Researcher: The target is a BACON domain-containing protein from Bacteroidales, possibly just one domain of it, and the binder is a 78-residue minibinder.

Target sequence: MDRYLMMTLLSLLFLSCSHEENSLTRKDGDWDDDIKLSKHEIVFGSDEGSEVINSEGLWWLSGVKIPQSDIWYKGNGDIHTTGELGTYEWMTLEKPTNKSLLIKVDKNTGGERNFQIVVTCGDFFDYILVTQKGVK

Starting binder: MKTYLVEVYNDNNGKLSKPAGRFYSTKSIEEIEKEVLKRVGEISKEPYLIKIYSSKRYAEYDLIAKDAKYYVKIPRVR

This is the structural model for those sequences.
Amino acid sequence: MDRYLMMTLLSLLFLSCSHEENSLTRKDGDWDDDIKLSKHEIVFGSDEGSEVINSEGLWWLSGVKIPQSDIWYKGNGDIHTTGELGTYEWMTLEKPTNKSLLIKVDKNTGGERNFQIVVTCGDFFDYILVTQKGVK
Amino acid sequence: MKTYLVEVYNDNNGKLSKPAGRFYSTKSIEEIEKEVLKRVGEISKEPYLIKIYSSKRYAEYDLIAKDAKYYVKIPRVR
């Protein structure tokens, strides 16, 4: 029997209304900003570099999104996590303190590239757009 | 009335993609957990949830089966 056919399309993968807008945006109701990031956008030149973003509140890494793609990377840690968070292709993330994010980028020998970092304190989500210029 | 958006993603070693399944529910988080396990159990073997975070407004899990791994988010949308 071919189990790919019947069950999956009707039960778990039902596609009716499956394209509804994700409600995890910063506008998901009236939740307060308990993170208060110091900035939401960083632009790096093509050389390797690093930048620190501070927060007033505690948070953890929810994920790293690829803006041109439906693919993203799961985050790491919880509200108490510090230290290395992970390496996401050309970007490495670390949490030196409970209220800081260290963003490191590799040298870029190609075109401009972007990631969107997603942080959360549970009920509130915030975003940082990281752009690294290319050499072209 | 509280409404949740239940999202189930295929999890490829931390690399996620479009939801494998999405649905709205007005049930409690506990009832939604059971529904997700029931639905995943129809296509995967012996699924179970590992809670990562839970509040009245949001829940997040790893969903482990013998033959697949998923990631589940349940944001409140209303």

How do the two fit together?

Modeller: All structures and outcomes here are computed predictions, not laboratory measurements. Binder G14 and L16 form backbone hydrogen bonds with target K74 and W72. Binder Y9 rests against that tryptophan, while binder D11 and D62 form salt bridges with the lysine. Binder Y53, R57 and Y58 cover a patch of target W31, W60, G122, D123 and F125. The binder's helix lies along target T8, L12 and F14.

Researcher: What does the binder substitution P75K do?

Modeller: P75, in strand 6, only grazes target D28. The variant ranks about level with the start, which remains the working design. The lysine forms a salt bridge with target D28 and meets F125, but the pose shifts and the binder's helix loses target L12. Gain and loss may cancel.

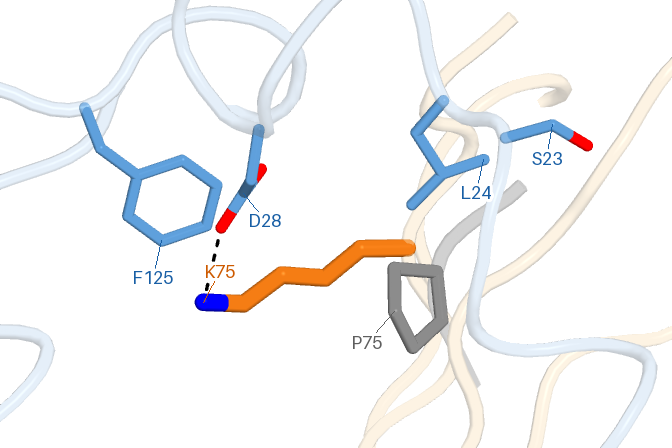
P75K near target S23, L24, D28 and F125, with the old side chain gray, the new one orange and target residues blue. Here and below, any dashes link polar atoms that lie close in one sampled model; a bond that most other predictions lack is treated as absent in the text.

Researcher: And Y24F, which removes a hydroxyl?

Modeller: Y24, in strand 3, brushes target E20 and E21. The ranking hardly moves, so tyrosine stays. Phenylalanine still skims target E21, and the binder again shifts off target L12. The hydroxyl seems to contribute little here.

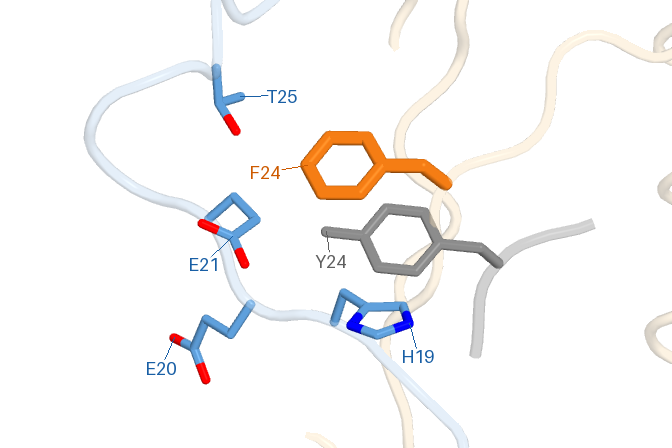
Y24F beside target H19, E20, E21 and T25.

Researcher: What about F23L, next door?

Modeller: F23 lies against target F14. This variant neither outperforms nor underperforms in silico and is set aside. Leucine finds no lasting partner. In the shifted pose, binder Y24 meets target L24 and binder V77 meets target R26, perhaps offsetting the lost contacts with target F14 and L12.

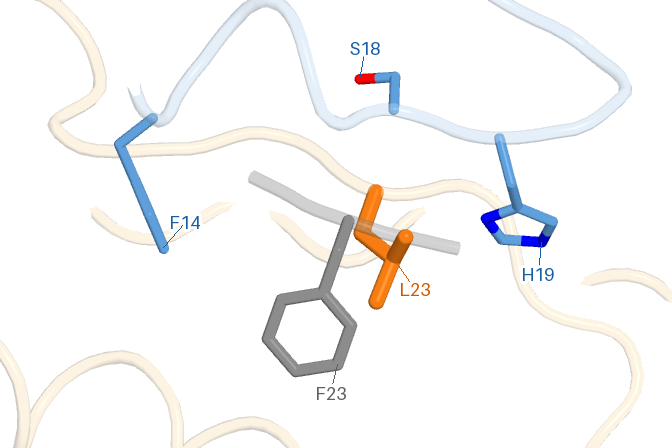
F23L with target F14, S18 and H19.

Researcher: R22E reverses a charge. How does it fare?

Modeller: R22 sits in a loop, in faint contact with target F14, C17, E20 and N22. The variant ranks better and becomes the working design. The glutamate itself only brushes target F14 and S18, but the pose changes. Binder V8 reaches target F14, binder N12 hydrogen-bonds to target R3, and binder S17 gains a backbone hydrogen bond with target W72, while the helix leaves target L12. The benefit probably comes through this repositioning.

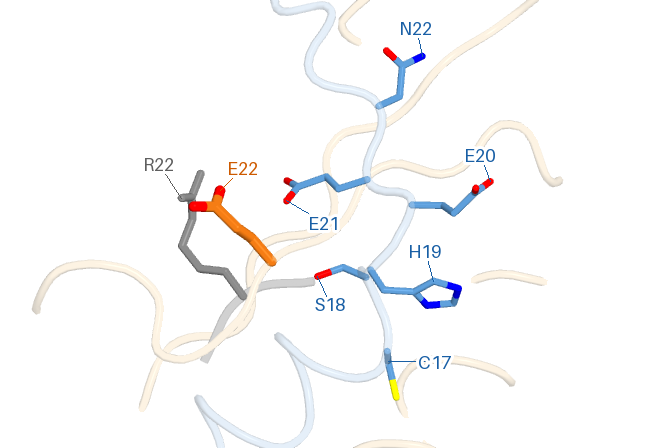
R22E alongside the target stretch from C17 to N22.

Researcher: What happens with N10D, F23K and K73Q together?

Modeller: N10, in strand 1, contacts target M7, and F23 contacts target F14. K73, in strand 6, skims target S62, W72 and F125. The combination outperforms the working design in silico, and all three substitutions carry forward. The new residues make only light contacts: D10 with target R3, M6 and M7, K23 with target F14 and S16, and Q73 with target S62 and W72. Binder Y24 also loses target E21. These contacts don't explain the gain, and this variant cannot credit any one substitution.

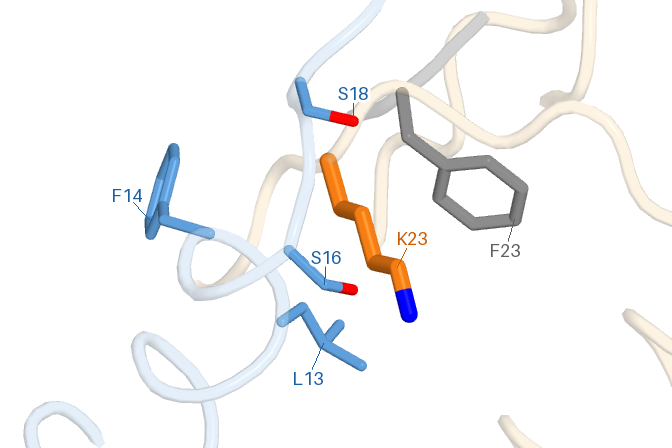
F23K near target L13, F14, S16 and S18.

Researcher: How about V8L, G21Y and E22I?

Modeller: V8, in strand 1, has no steady partner at this point. In the loop, G21 grazes target L10 and F14, and E22 grazes that same F14. The ranking is essentially unchanged, and none is kept. No new side chain holds a target contact, and a shift separates binder I43 from target L10. The added hydrophobic bulk apparently finds nothing to bury against.

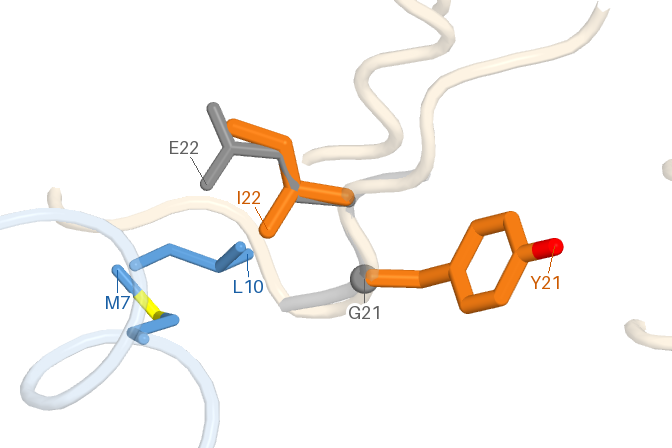
E22I and G21Y near target M7 and L10, with the old binder laid onto the new pose.

Researcher: What if K23F restores the original phenylalanine?

Modeller: K23 lightly touches target F14 and S16. The reversion ranks far worse and is dropped. The binder can no longer be placed reliably, so there are no new contacts to read. Position 23 clearly matters alongside D10 and Q73. Since earlier designs accommodate phenylalanine, its cost seems to depend on the rest of the sequence.

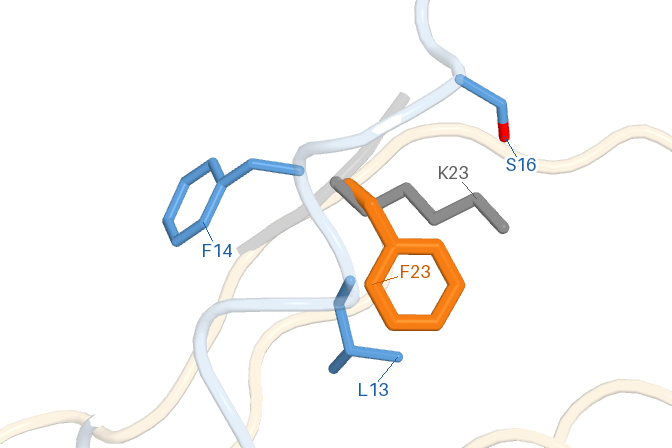
K23F laid onto the earlier design's pose, near target L13, F14 and S16.

Researcher: And Y9E?

Modeller: Y9, in strand 1, leans on target W72. The variant underperforms heavily in silico, so tyrosine stays. No dependable arrangement emerges. An aromatic ring can cover the flat surface of a tryptophan, and a smaller, charged glutamate probably cannot replace that packing.

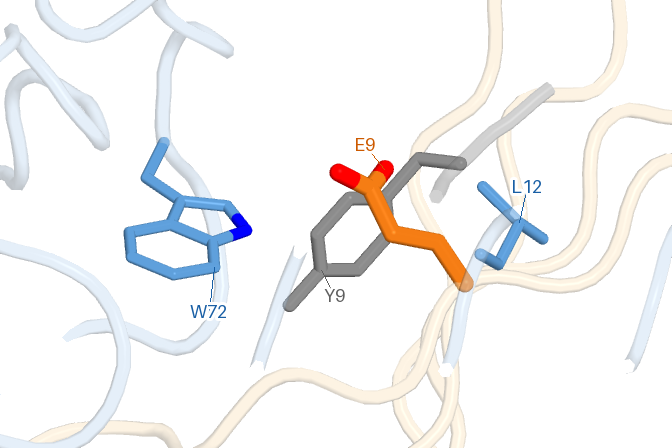
Y9E with target L12 and W72.

Researcher: What does R39A do in the binder's helix?

Modeller: R39 makes only glancing contact with target L13. The result is about a tie, and the working design stands. Alanine sits against target F14, binder E42 meets target L13, and binder D10 forms a salt bridge with target R3. The long arginine appears dispensable, though the new contacts bring no net gain.

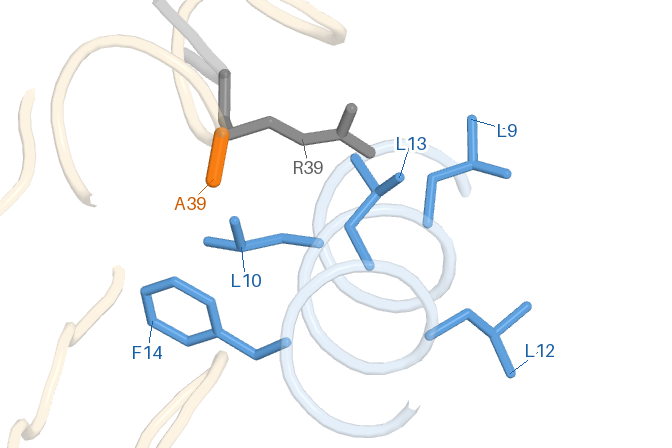
R39A among target L9, L10, L12, L13 and F14.

Researcher: And the combination D10Q, E22D and K23M?

Modeller: D10 skims target R3, M6 and M7, E22 skims target F14, and K23 skims target F14 and S16. The variant ranks much the same and isn't adopted. Q10 settles against target M7 and M23 against target F14. However, binder S17 loses its backbone bond to target W72, and binder K18 loses its packing and salt bridge with target D70. One region may gain what another gives up.

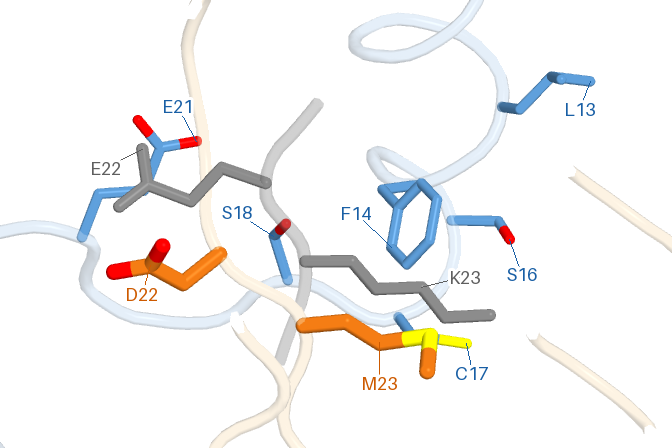
K23M and E22D near target L13, F14, S16, C17, S18 and E21.

Researcher: How does Y24T compare?

Modeller: Y24 now rests against target E20. With threonine the design ranks far worse, so the substitution is discarded. Its position on the target becomes uncertain. Given that phenylalanine is tolerated in the starting design, the likely loss is the large ring, which could support either the interface or the binder's own fold.

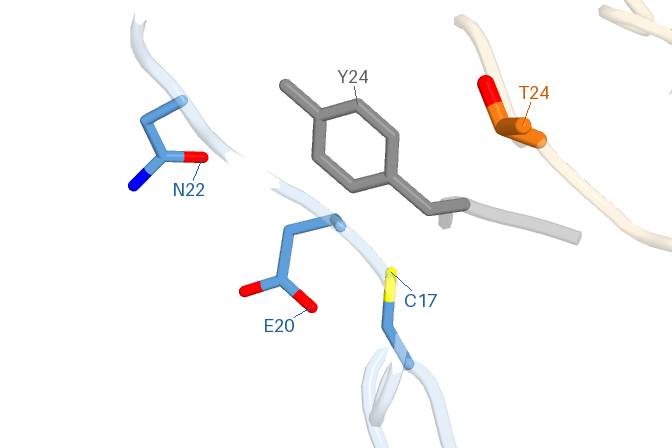
Y24T superimposed on the earlier design's pose, beside target C17, E20 and N22.

Researcher: What about D11A, R57K and D62P?

Modeller: D11 in strand 1 and D62 in strand 5 both pair with target K74, while loop residue R57 lies against target W31 and D123. This variant underperforms by a wide margin in silico and is left behind. It has no well-defined placement. Removing both acids plausibly leaves target K74 without its charge partners, and proline may distort the strand, but the three effects can't be separated.

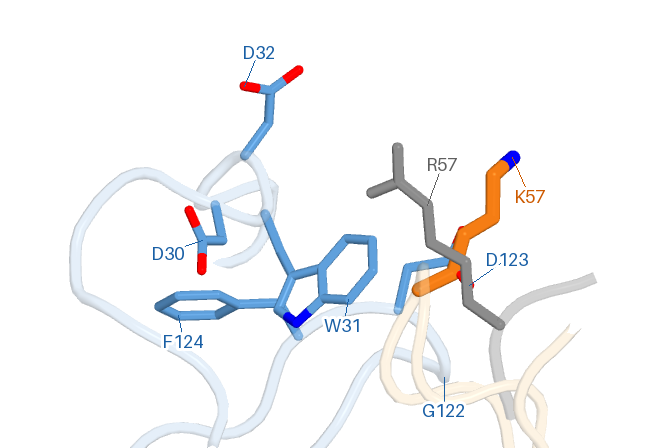
R57K laid onto the earlier design's pose, with target D30 to D32 and G122 to F124.

Researcher: And G14N?

Modeller: G14, in a loop, hydrogen-bonds backbone to backbone with target K74. Asparagine ranks much worse, and glycine is retained. The prediction gives no trustworthy complex. Glycine may permit a backbone shape or close approach that the larger residue hinders.

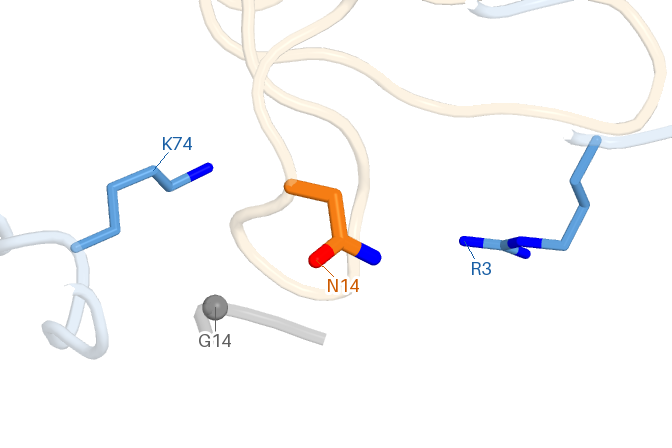
G14N placed on the earlier design's pose, near target R3 and K74.

Researcher: What does D11E do on its own?

Modeller: D11 forms a salt bridge with target K74. The variant falls far below the working design in silico, so aspartate stays. No reliable pose remains, although the charge is preserved. Glutamate is one methylene longer, which suggests that this position depends on exact reach or local geometry.

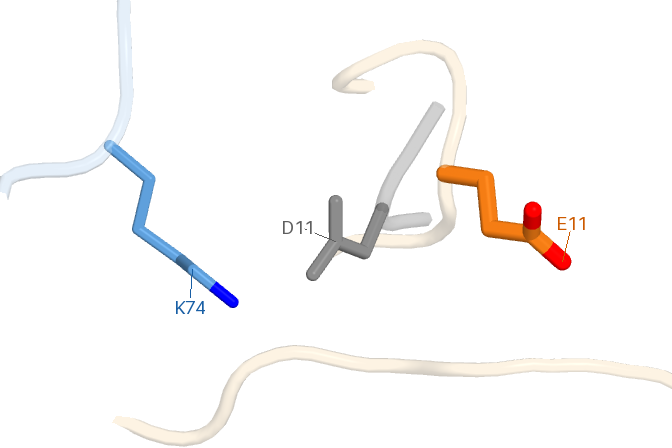
D11E overlaid on the earlier design's pose, beside target K74.

Researcher: How about Y58M?

Modeller: Y58, in strand 5, covers target G122 and F125. Methionine underperforms sharply in silico and isn't kept. The docking is too uncertain to describe. A flexible chain, though hydrophobic, probably cannot match a broad ring against this glycine and phenylalanine surface.

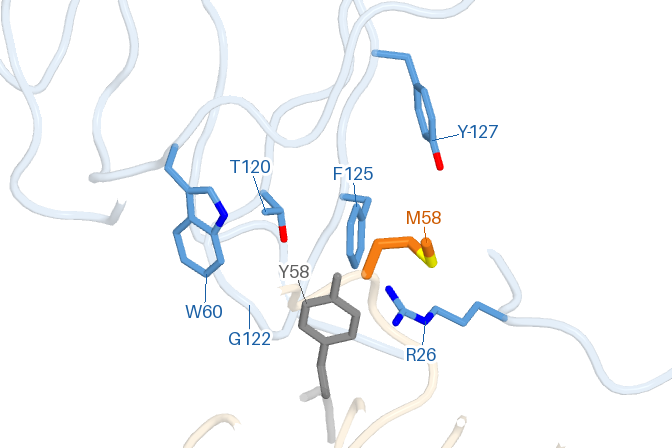
Y58M laid onto the earlier design's pose, with target R26, W60, T120, G122, F125 and Y127.

Researcher: And K23L?

Modeller: K23 just reaches target F14 and S16. Leucine ranks about equally, leaving lysine in place. It nestles against target L13. Methionine is also tolerated in a combination, so positive charge seems unnecessary here. The trouble with phenylalanine in this background may be its rigid bulk.

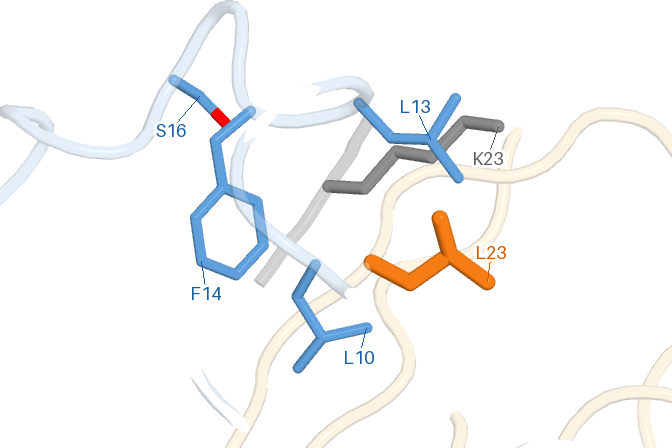
K23L near target L10, L13, F14 and S16.

Researcher: What happens when Y24T comes with I43K and Y70A?

Modeller: Y24 contacts target E20, while I43 in the helix and Y70 in strand 6 both press against target L10. The variant ranks far worse, and nothing carries forward. Its placement is unresolved. Losing hydrophobic cover for target L10 could hurt, but Y24T alone already causes a large drop, so the other two can't be judged.

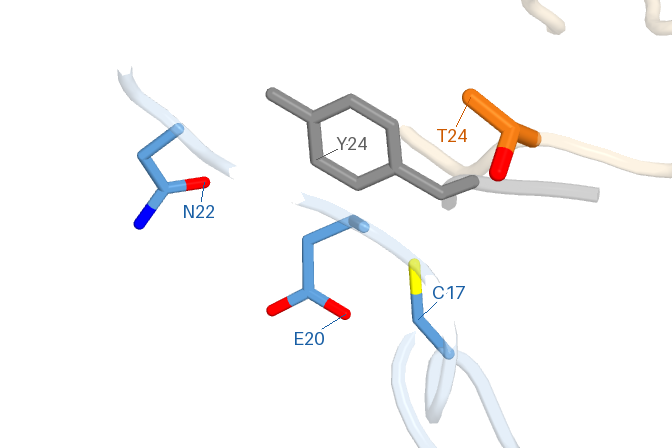
Y24T from this combination, laid onto the earlier design's pose near target C17, E20 and N22.

Researcher: What does P75K do in the current working design?

Modeller: Here P75 only brushes target R26. The variant outperforms the working design in silico and replaces it. Lysine lies against target D28 and F125, and the pose shifts. Binder D10 gains a salt bridge with target R3, and binder V36 meets target F14. Binder K18 trades its salt bridge with target D70 for a backbone hydrogen bond, while binder S17 loses its bond to target W72. The same substitution is neutral in the starting design, so its benefit likely depends on the intervening substitutions.

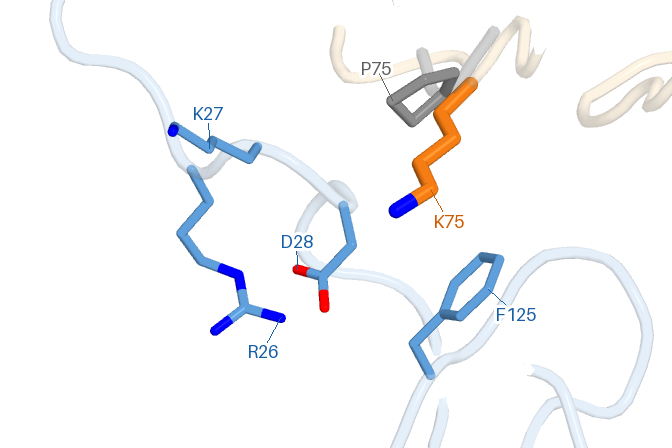
P75K with target R26, K27, D28 and F125.

Researcher: Which design ranks best overall?

Modeller: That one, carrying N10D, R22E, F23K, K73Q and P75K. It ranks far better than the start, and its interface is predicted with confidence.

Final binder: MKTYLVEVYDDNNGKLSKPAGEKYSTKSIEEIEKEVLKRVGEISKEPYLIKIYSSKRYAEYDLIAKDAKYYVQIKRVR

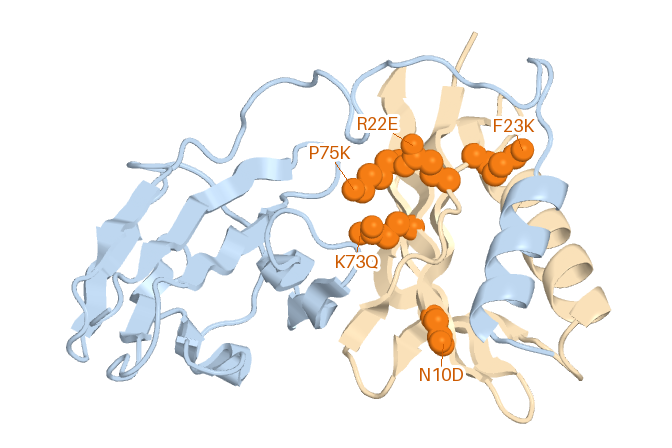
The whole final complex, with the target pale blue, the binder pale orange and side chains that differ from the start as orange spheres.

Researcher: So what does this target want from a binder?

Modeller: The predictions favor backbone pairing along target D70 to K74, through binder G14, L16 and K18. Around it they favor an aromatic ring at binder position 9 against target W72, and aspartate at 11 facing target K74, which binder D62 also engages. On the neighbouring patch they favor a ring at binder position 58 over target G122 and F125, with Y53 and R57 alongside. In the final background, lysine is preferred at binder position 75, beside target D28.

Hydrophobic binder residues V8, V36, V40 and I43 cover target M6, L10 and F14. Binder D10 and E22 end up paired with target R3 and K27, though earlier combinations replace either acid without a net cost.

For predicted binding, keep a ring at binder position 24 and a nonaromatic chain such as lysine or leucine at 23. Avoid removing the rings at binder positions 9 and 58, enlarging G14, or lengthening D11, even with its charge intact.